Designing a small helical binder for a Rhizobium acetyltransferase

An aspartate on one helix of the target, an acetyltransferase from Rhizobium, was the most distinctive residue of this site, because it hydrogen-bonded directly to the backbone of a 90-residue minibinder. Every structure and binding outcome here was predicted by a computer model, not measured.

Target sequence: MSDKLFSTRDEPLTSEDLDVCRRVHEALCSGLKMDRSSEEADRLGSLIIELYRQGVHDESQLRLLAGGRRA

Starting binder sequence: MSEAERRRFARRLRARARRLLAKAKRLVKRLKKQRKKAKQKGEAQRLIDTFKSQIAFAEEQIDRGFLNLAEEVLDGAQKTLQMYEAVVNS

Predicted complex (target, then binder):
């Protein structure tokens, strides 16, 4: 079943894309006072990458959505 | 996961990154021997630059202890390299 909400492109994440994801990950880990190397912080990073691939490229929106959807 | 298990995992991920880099070097050498049109060379350059960025990012996450995130990024780098290989083989 194809979801209309997905970006159907499997394009690789570039340096610029990864920089956005890194900044968001760092900001959320700091703001939520997550333990370094915690599994929670690790999963948050994966969630940010997934949201980015789905088309959420804006830093503020990434922080809002990832911060509210923590796995 | 125990500290020992995390250290083993990190070593595996670093070894995987080295293997991907080695394969990339071989593919770059093969592409240099080929006659490709400018458009194909441009696509190949974009892919290898992206691949290098993905490897660097994954290694950074390994250093920070985010091993599952690093593994996910290496999965993407492997796919990027497969796309590059397809250009080499076309």
């Amino acid at each position: 079943m194809s979801d209309k909400l997905f970006s159907t492109r499997d394009e690789p994440l570039t340096s610029e894309d990864l920089d956005v994801c890194r900044r968001v990950h760092e900001a959320l880990c700091s703001g939520l006072k997550m333990d370094r190397s915690s599994e929670e912080a690790d999963r948050l990073g994966s969630l940010i990458i997934e949201l980015y691939r789905q088309g959420v490229h804006d830093e503020s929106q990434l922080r809002l959505l990832a911060g509210g959807r923590r796995a | 996961m125990s500290e020992a298990e995390r250290r083993r995992f990190a070593r595996r991920l670093r070894a995987r990154a080295r293997r991907l880099l080695a394969k990339a070097k071989r593919l770059v050498k093969r592409l240099k021997k080929q006659r490709k049109k400018a458009k194909q060379k441009g696509e190949a350059q974009r892919l290898i630059d992206t691949f290098k960025s993905q490897i660097a990012f994954a290694e950074e996450q390994i250093d920070r202890g985010f091993l599952n995130l690093a593994e996910e990024v290496l999965d993407g780098a492997q796919k990027t390299l497969q796309m590059y290989e397809a250009v080499v083989n076309s």

That aspartate, Asp42, met binder residues Leu67, Asn68 and Leu69 at the start of the binder's third helix. The binder's second helix ran past target residues Pro12, Ser15, Leu18, Arg22 and Glu26. Each variant was made from the running best, initially the starting design, and compared with it.

F66L changed the loop between the binder's second and third helices, where Phe66 had rested against target residues His25, Ser37, Ala41 and Asp42. When F66L was introduced, predicted binding improved, and the variant became the running best. Leu66 lost touch with His25 but kept the other neighbors. The aromatic ring was evidently dispensable, and a smaller hydrophobic side chain may have fitted the turn more comfortably, though the contacts alone did not explain the gain.

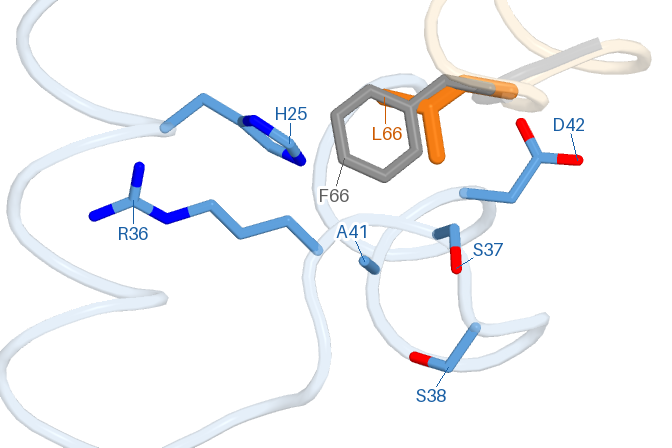
F66L is shown with the old side chain in gray, the new one in orange, and target residues His25, Arg36, Ser37, Ser38, Ala41 and Asp42 in blue. Each close-up shows one of several predicted models, with close polar atoms joined by dashes; the text follows the consensus of the predictions, so the two can differ.

F57G removed a side chain from the binder's second helix that had lain against Leu18 and Arg22 of the target. Once F57G was introduced, the design became a far weaker binder in the prediction, and the model could no longer place it reliably. Glycine offers no side chain for packing and tends to destabilize helices, so the mutation probably cost both hydrophobic contact and rigidity.

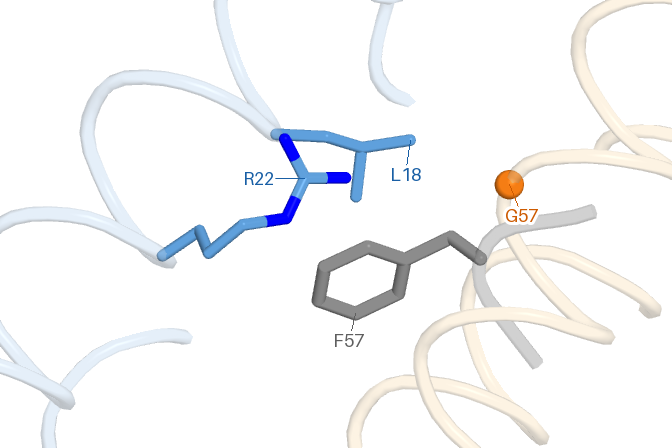
F57G is shown beside target residues Leu18 and Arg22.

E60Q altered Glu60, about a turn farther along that binder helix, which had packed against the target's Arg22 and formed a salt bridge with it. Under E60Q, modelled binding was much worse. Gln60 made no lasting contact with the target, and the binder's Arg64 now sat near the target's Arg36, bringing positive charges together. Glutamine is nearly the same size as glutamate but neutral, which suggested that the charge was what mattered.

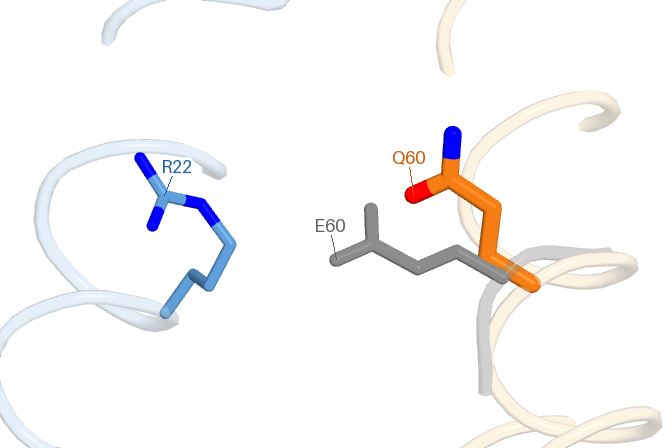
E60Q is shown with the target's Arg22.

L66E+N68Y changed the binder's loop and the start of its third helix. Leu66 had touched target residues Ser37, Ala41 and Asp42, while Asn68 had hydrogen-bonded to Asp42 through both backbone and side chain. Assessed against the target, this variant showed a large loss in predicted affinity. No dependable bound arrangement emerged. Glutamate may have been repelled by Asp42, and tyrosine may have been too large to reproduce the asparagine's hydrogen bond, but the effects could not be separated.

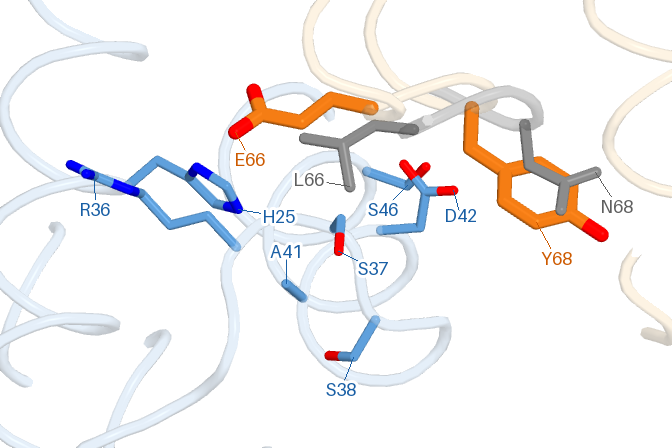
L66E+N68Y is shown among target residues His25, Arg36, Ser37, Ser38, Ala41, Asp42 and Ser46.

Q54F replaced Gln54 of the binder's second helix, which had only grazed target residues Pro12, Leu13 and Leu18. The computed affinity of the Q54F variant came out far behind the running best, and its position on the target was uncertain. Although those neighbors were hydrophobic, there may have been too little room for a rigid ring. A light contact does not necessarily mean an empty pocket.

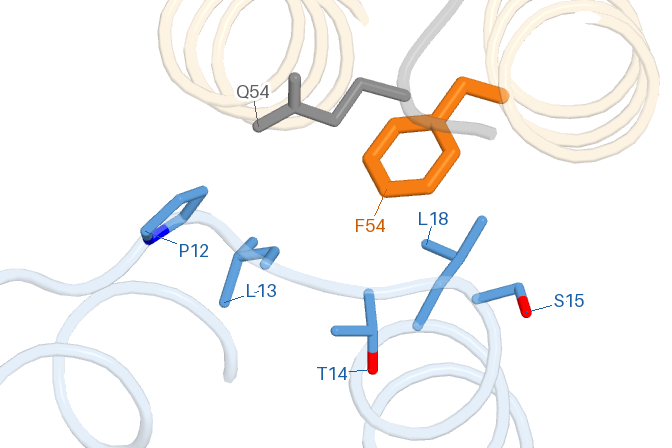
Q54F is shown with target residues Pro12, Leu13, Thr14, Ser15 and Leu18.

R6V+E60L paired a mutation in the binder's first helix, where Arg6 had brushed the target's Ser37, with replacement of Glu60, the partner of the target's Arg22. With both applied, binding was predicted to be sharply reduced. The model settled on no clear complex. Leucine cannot form a salt bridge, so the result agreed with E60Q, although valine, a relatively poor helix former, could also have contributed.

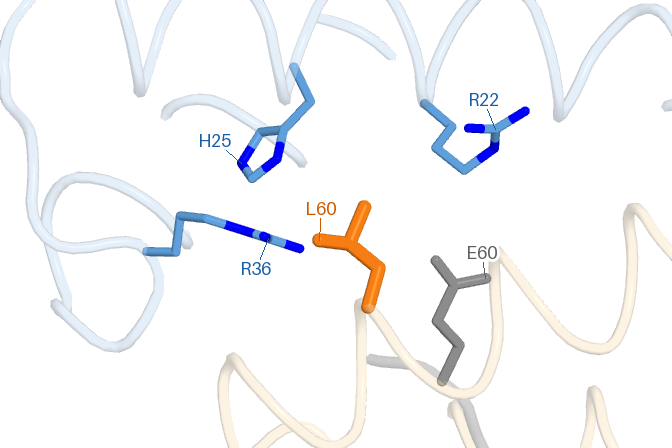
E60L is shown with target residues Arg22, His25 and Arg36.

E60S put a small polar side chain in place of the binder glutamate that paired with the target's Arg22. When E60S was introduced into the running best, predicted binding declined steeply, leaving no trustworthy pose to inspect. A short, neutral hydroxyl group was apparently no substitute for a carboxylate that could reach the arginine.

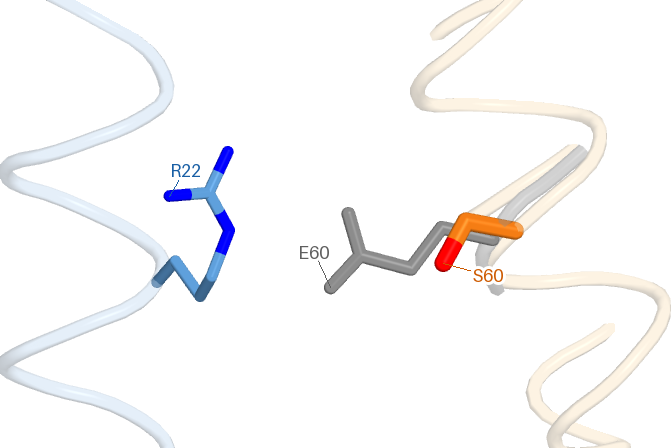
E60S is shown next to the target's Arg22.

E60I+N68H changed the binder's Glu60, which had bridged to the target's Arg22, and its Asn68, which had bonded to the target's Asp42. Once the pair was introduced, the design was expected to bind far more weakly. Its contacts could not be assigned with confidence. Losing the negative charge may have been enough, so the variant said little about histidine at position 68.

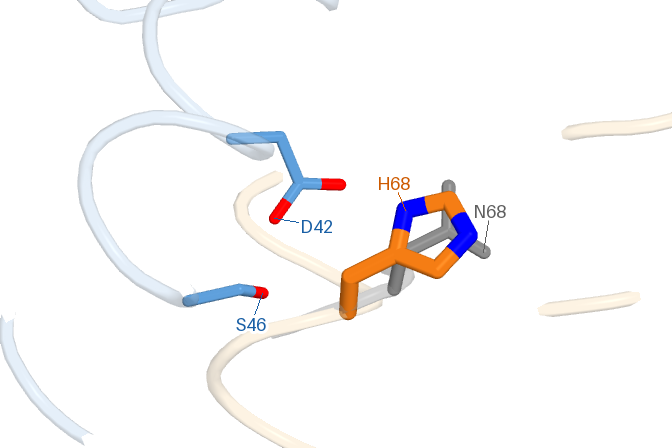
N68H is shown with target residues Asp42 and Ser46.

E60R reversed the charge of the binder residue that had been salt-bridged to the target's Arg22. Under E60R, computed binding was far worse, and no convincing docked position was found. An attraction had presumably become a repulsion, although the neutral replacements suggested that removing the attraction was damaging in itself.

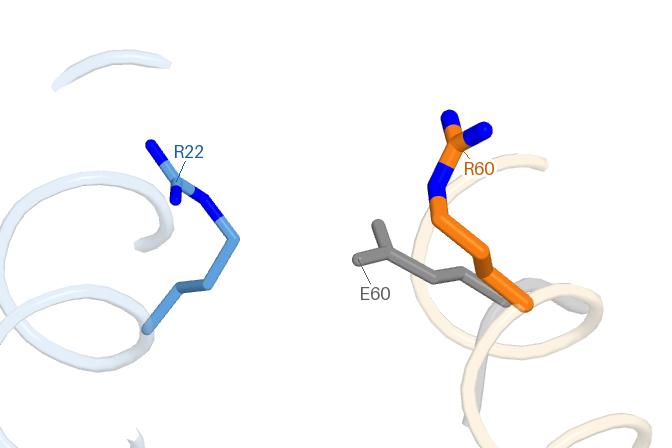
E60R is shown alongside the target's Arg22.

Q54Y+E60W put large aromatic residues on the binder's second helix. Gln54 had lightly touched target residues Pro12, Leu13 and Leu18, and Glu60 had engaged the target's Arg22. This variant showed a large loss in modelled affinity, with no well-defined binding mode. Tryptophan can stack against arginine, but nothing suggested that it did so here. Crowding at position 54 and the missing salt bridge were both plausible causes.

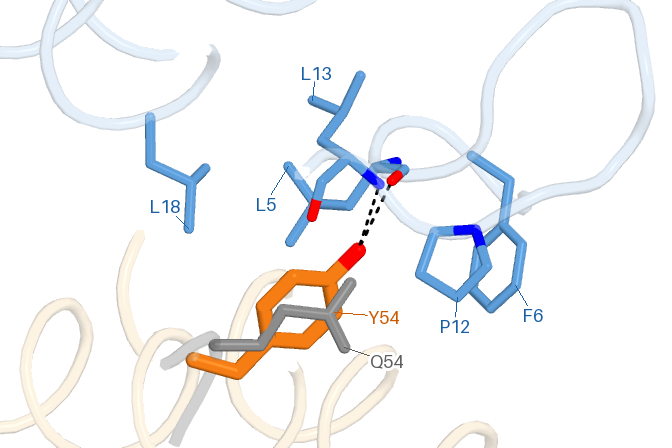
Q54Y is shown with target residues Leu5, Phe6, Pro12, Leu13 and Leu18.

S53N+E60V enlarged Ser53, which had sat on the binder's second helix against the target's Ser15, and replaced the glutamate facing the target's Arg22. Set against the running best, its predicted affinity came out well behind. The model could not seat the binder with any certainty. Valine's lack of charge offered a sufficient explanation, leaving the effect of asparagine unknown.

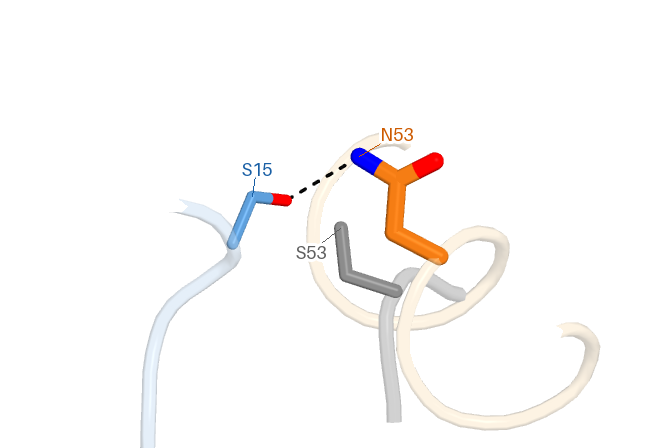
S53N is shown beside the target's Ser15.

E60D+L69D shortened the binder's acidic partner for the target's Arg22 and also replaced Leu69, which had lain over the target's Gly45 while its backbone bonded to Asp42. With E60D+L69D applied, expected binding was greatly reduced, and the resulting geometry was unreliable. Aspartate at position 60 kept the charge but may have lacked the reach. At position 69 it traded hydrophobic packing for a negative charge near the target's Asp42, so either mutation could have been responsible.

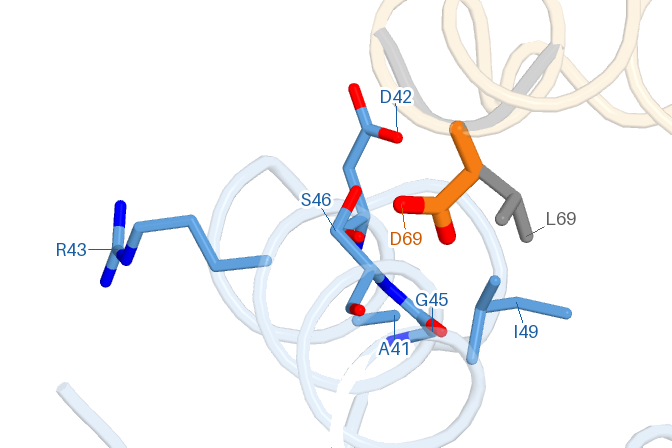
L69D, laid onto the earlier design's pose, is shown with target residues Ala41, Asp42, Arg43, Gly45, Ser46 and Ile49.

L67Y+T80I altered the binder's third helix. In the running best, the Leu67 side chain had only skimmed the target's Asp42, and Thr80 had made marginal contact with the target's Pro12. When these mutations were introduced, predicted binding fell a long way, and no secure placement remained. The light original contacts did not explain so large an effect. Added bulk might have disturbed the backbone bonding at Asp42 or the fit over Pro12.

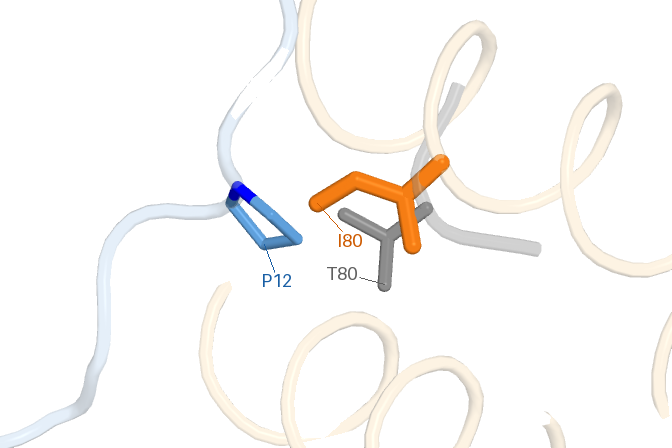
T80I is shown with the target's Pro12.

L47K+F57R added positive charges to the binder's second helix. Leu47 had made no consistent target contact, whereas Phe57 had covered the target's Leu18 and Arg22. Once both were introduced, the design became a much weaker binder in the model, without a credible bound structure. Like F57G, this variant removed the ring, and it probably also set a positive charge beside Arg22. A cost to the binder's own fold from L47K could not be excluded.

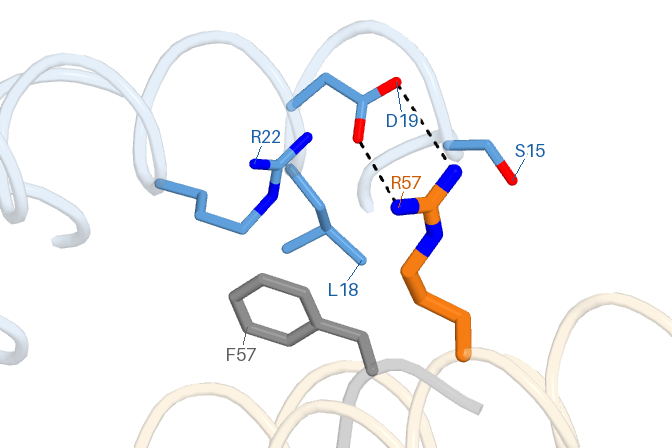
F57R is shown with target residues Ser15, Leu18, Asp19 and Arg22.

K37S+S53A changed Lys37, a binder loop residue with no regular target contact, and Ser53, which had rested on the target's Ser15. Under K37S+S53A, predicted binding was better, and both mutations joined F66L in the running best. The binder's new Ser37 still made no steady contact, while Ala53 stayed against Ser15. Elsewhere, the binder's Gln54 gained a hydrogen bond to the backbone of the target's Leu13, and Glu60 lost its close packing with the target's Arg22 but kept the salt bridge. Alanine is small and favors helices, which may have helped the second helix settle, but neither mutation was tested alone.

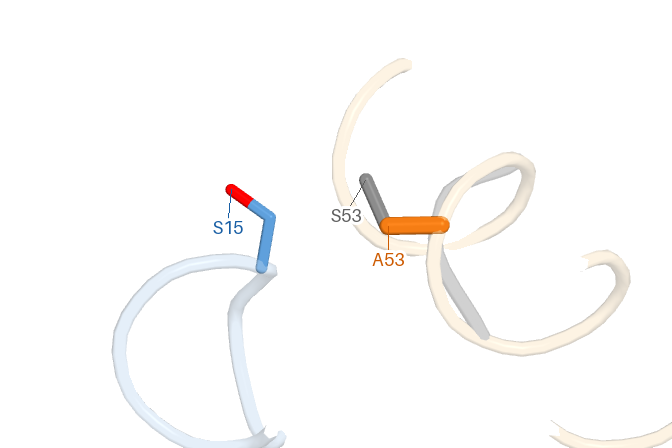
S53A is shown next to the target's Ser15.

T50S+E72L changed the binder's second and third helices. Thr50 had made only glancing contact with target residues Pro12, Leu13 and Thr14. Glu72 had packed against and hydrogen-bonded to the target's Ser46 and formed a salt bridge with its Arg53, but had also sat close to its negatively charged Glu50. Assessed against the target, the variant showed a gain in predicted affinity and became the running best. Ser50 hydrogen-bonded to the backbone of the target's Leu13, while the binder's Gln54 exchanged its own bond there for packing. Leu72 lay against target residues Ser46, Ile49 and Glu50, and the binder's Val73 now reached Ile49 too. Hydrophobic contact and relief of repulsion may have outweighed the lost polar interactions, though the serine's new bond could also have accounted for the gain.

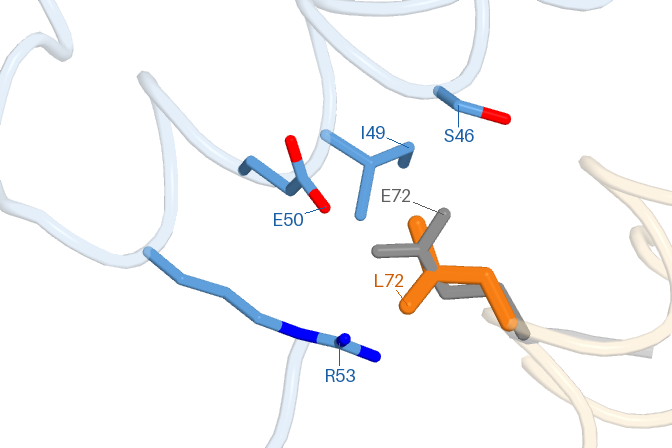
E72L is shown with target residues Ser46, Ile49, Glu50 and Arg53.

The best design overall therefore carried K37S+T50S+S53A+F66L+E72L. It was predicted to bind far better than the start, and its interface was modelled with confidence.

Final binder sequence: MSEAERRRFARRLRARARRLLAKAKRLVKRLKKQRKSAKQKGEAQRLIDSFKAQIAFAEEQIDRGLLNLAELVLDGAQKTLQMYEAVVNS

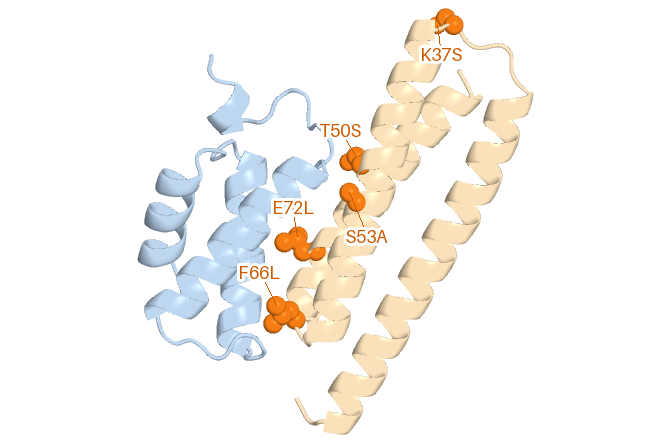
The whole final complex is shown with the target in pale blue, the binder in pale orange, and the side chains that differ from the start as orange spheres.

Taken together, the predictions favored a binder with glutamate at position 60 to pair with the target's Arg22, and phenylalanine at 57 to cover Leu18 and Arg22. They favored keeping the start of the third helix as it was, with the backbone of binder residues 67 to 69 and the Asn68 side chain bonded to the target's Asp42. Leucine suited binder positions 66, 69 and 72, along the target surface from Ser37 to Glu50, while small residues at 50 and 53 and glutamine at 54 suited the stretch around the target's Leu13 and Ser15. The best design also paired binder Arg64 with target Glu26 and binder Lys79 with target Asp10, and laid Thr80 and Met83 over the target's Pro12, although no variant isolated their value.

The changes the predictions most clearly disfavored were neutralizing or reversing the charge at binder position 60, stripping the side chain from 57, and putting an aromatic ring at 54. On the weaker evidence of paired mutations, they also argued against acidic residues at 66 or 69 and bulky rings at 67 or 68, all close to the target's Asp42.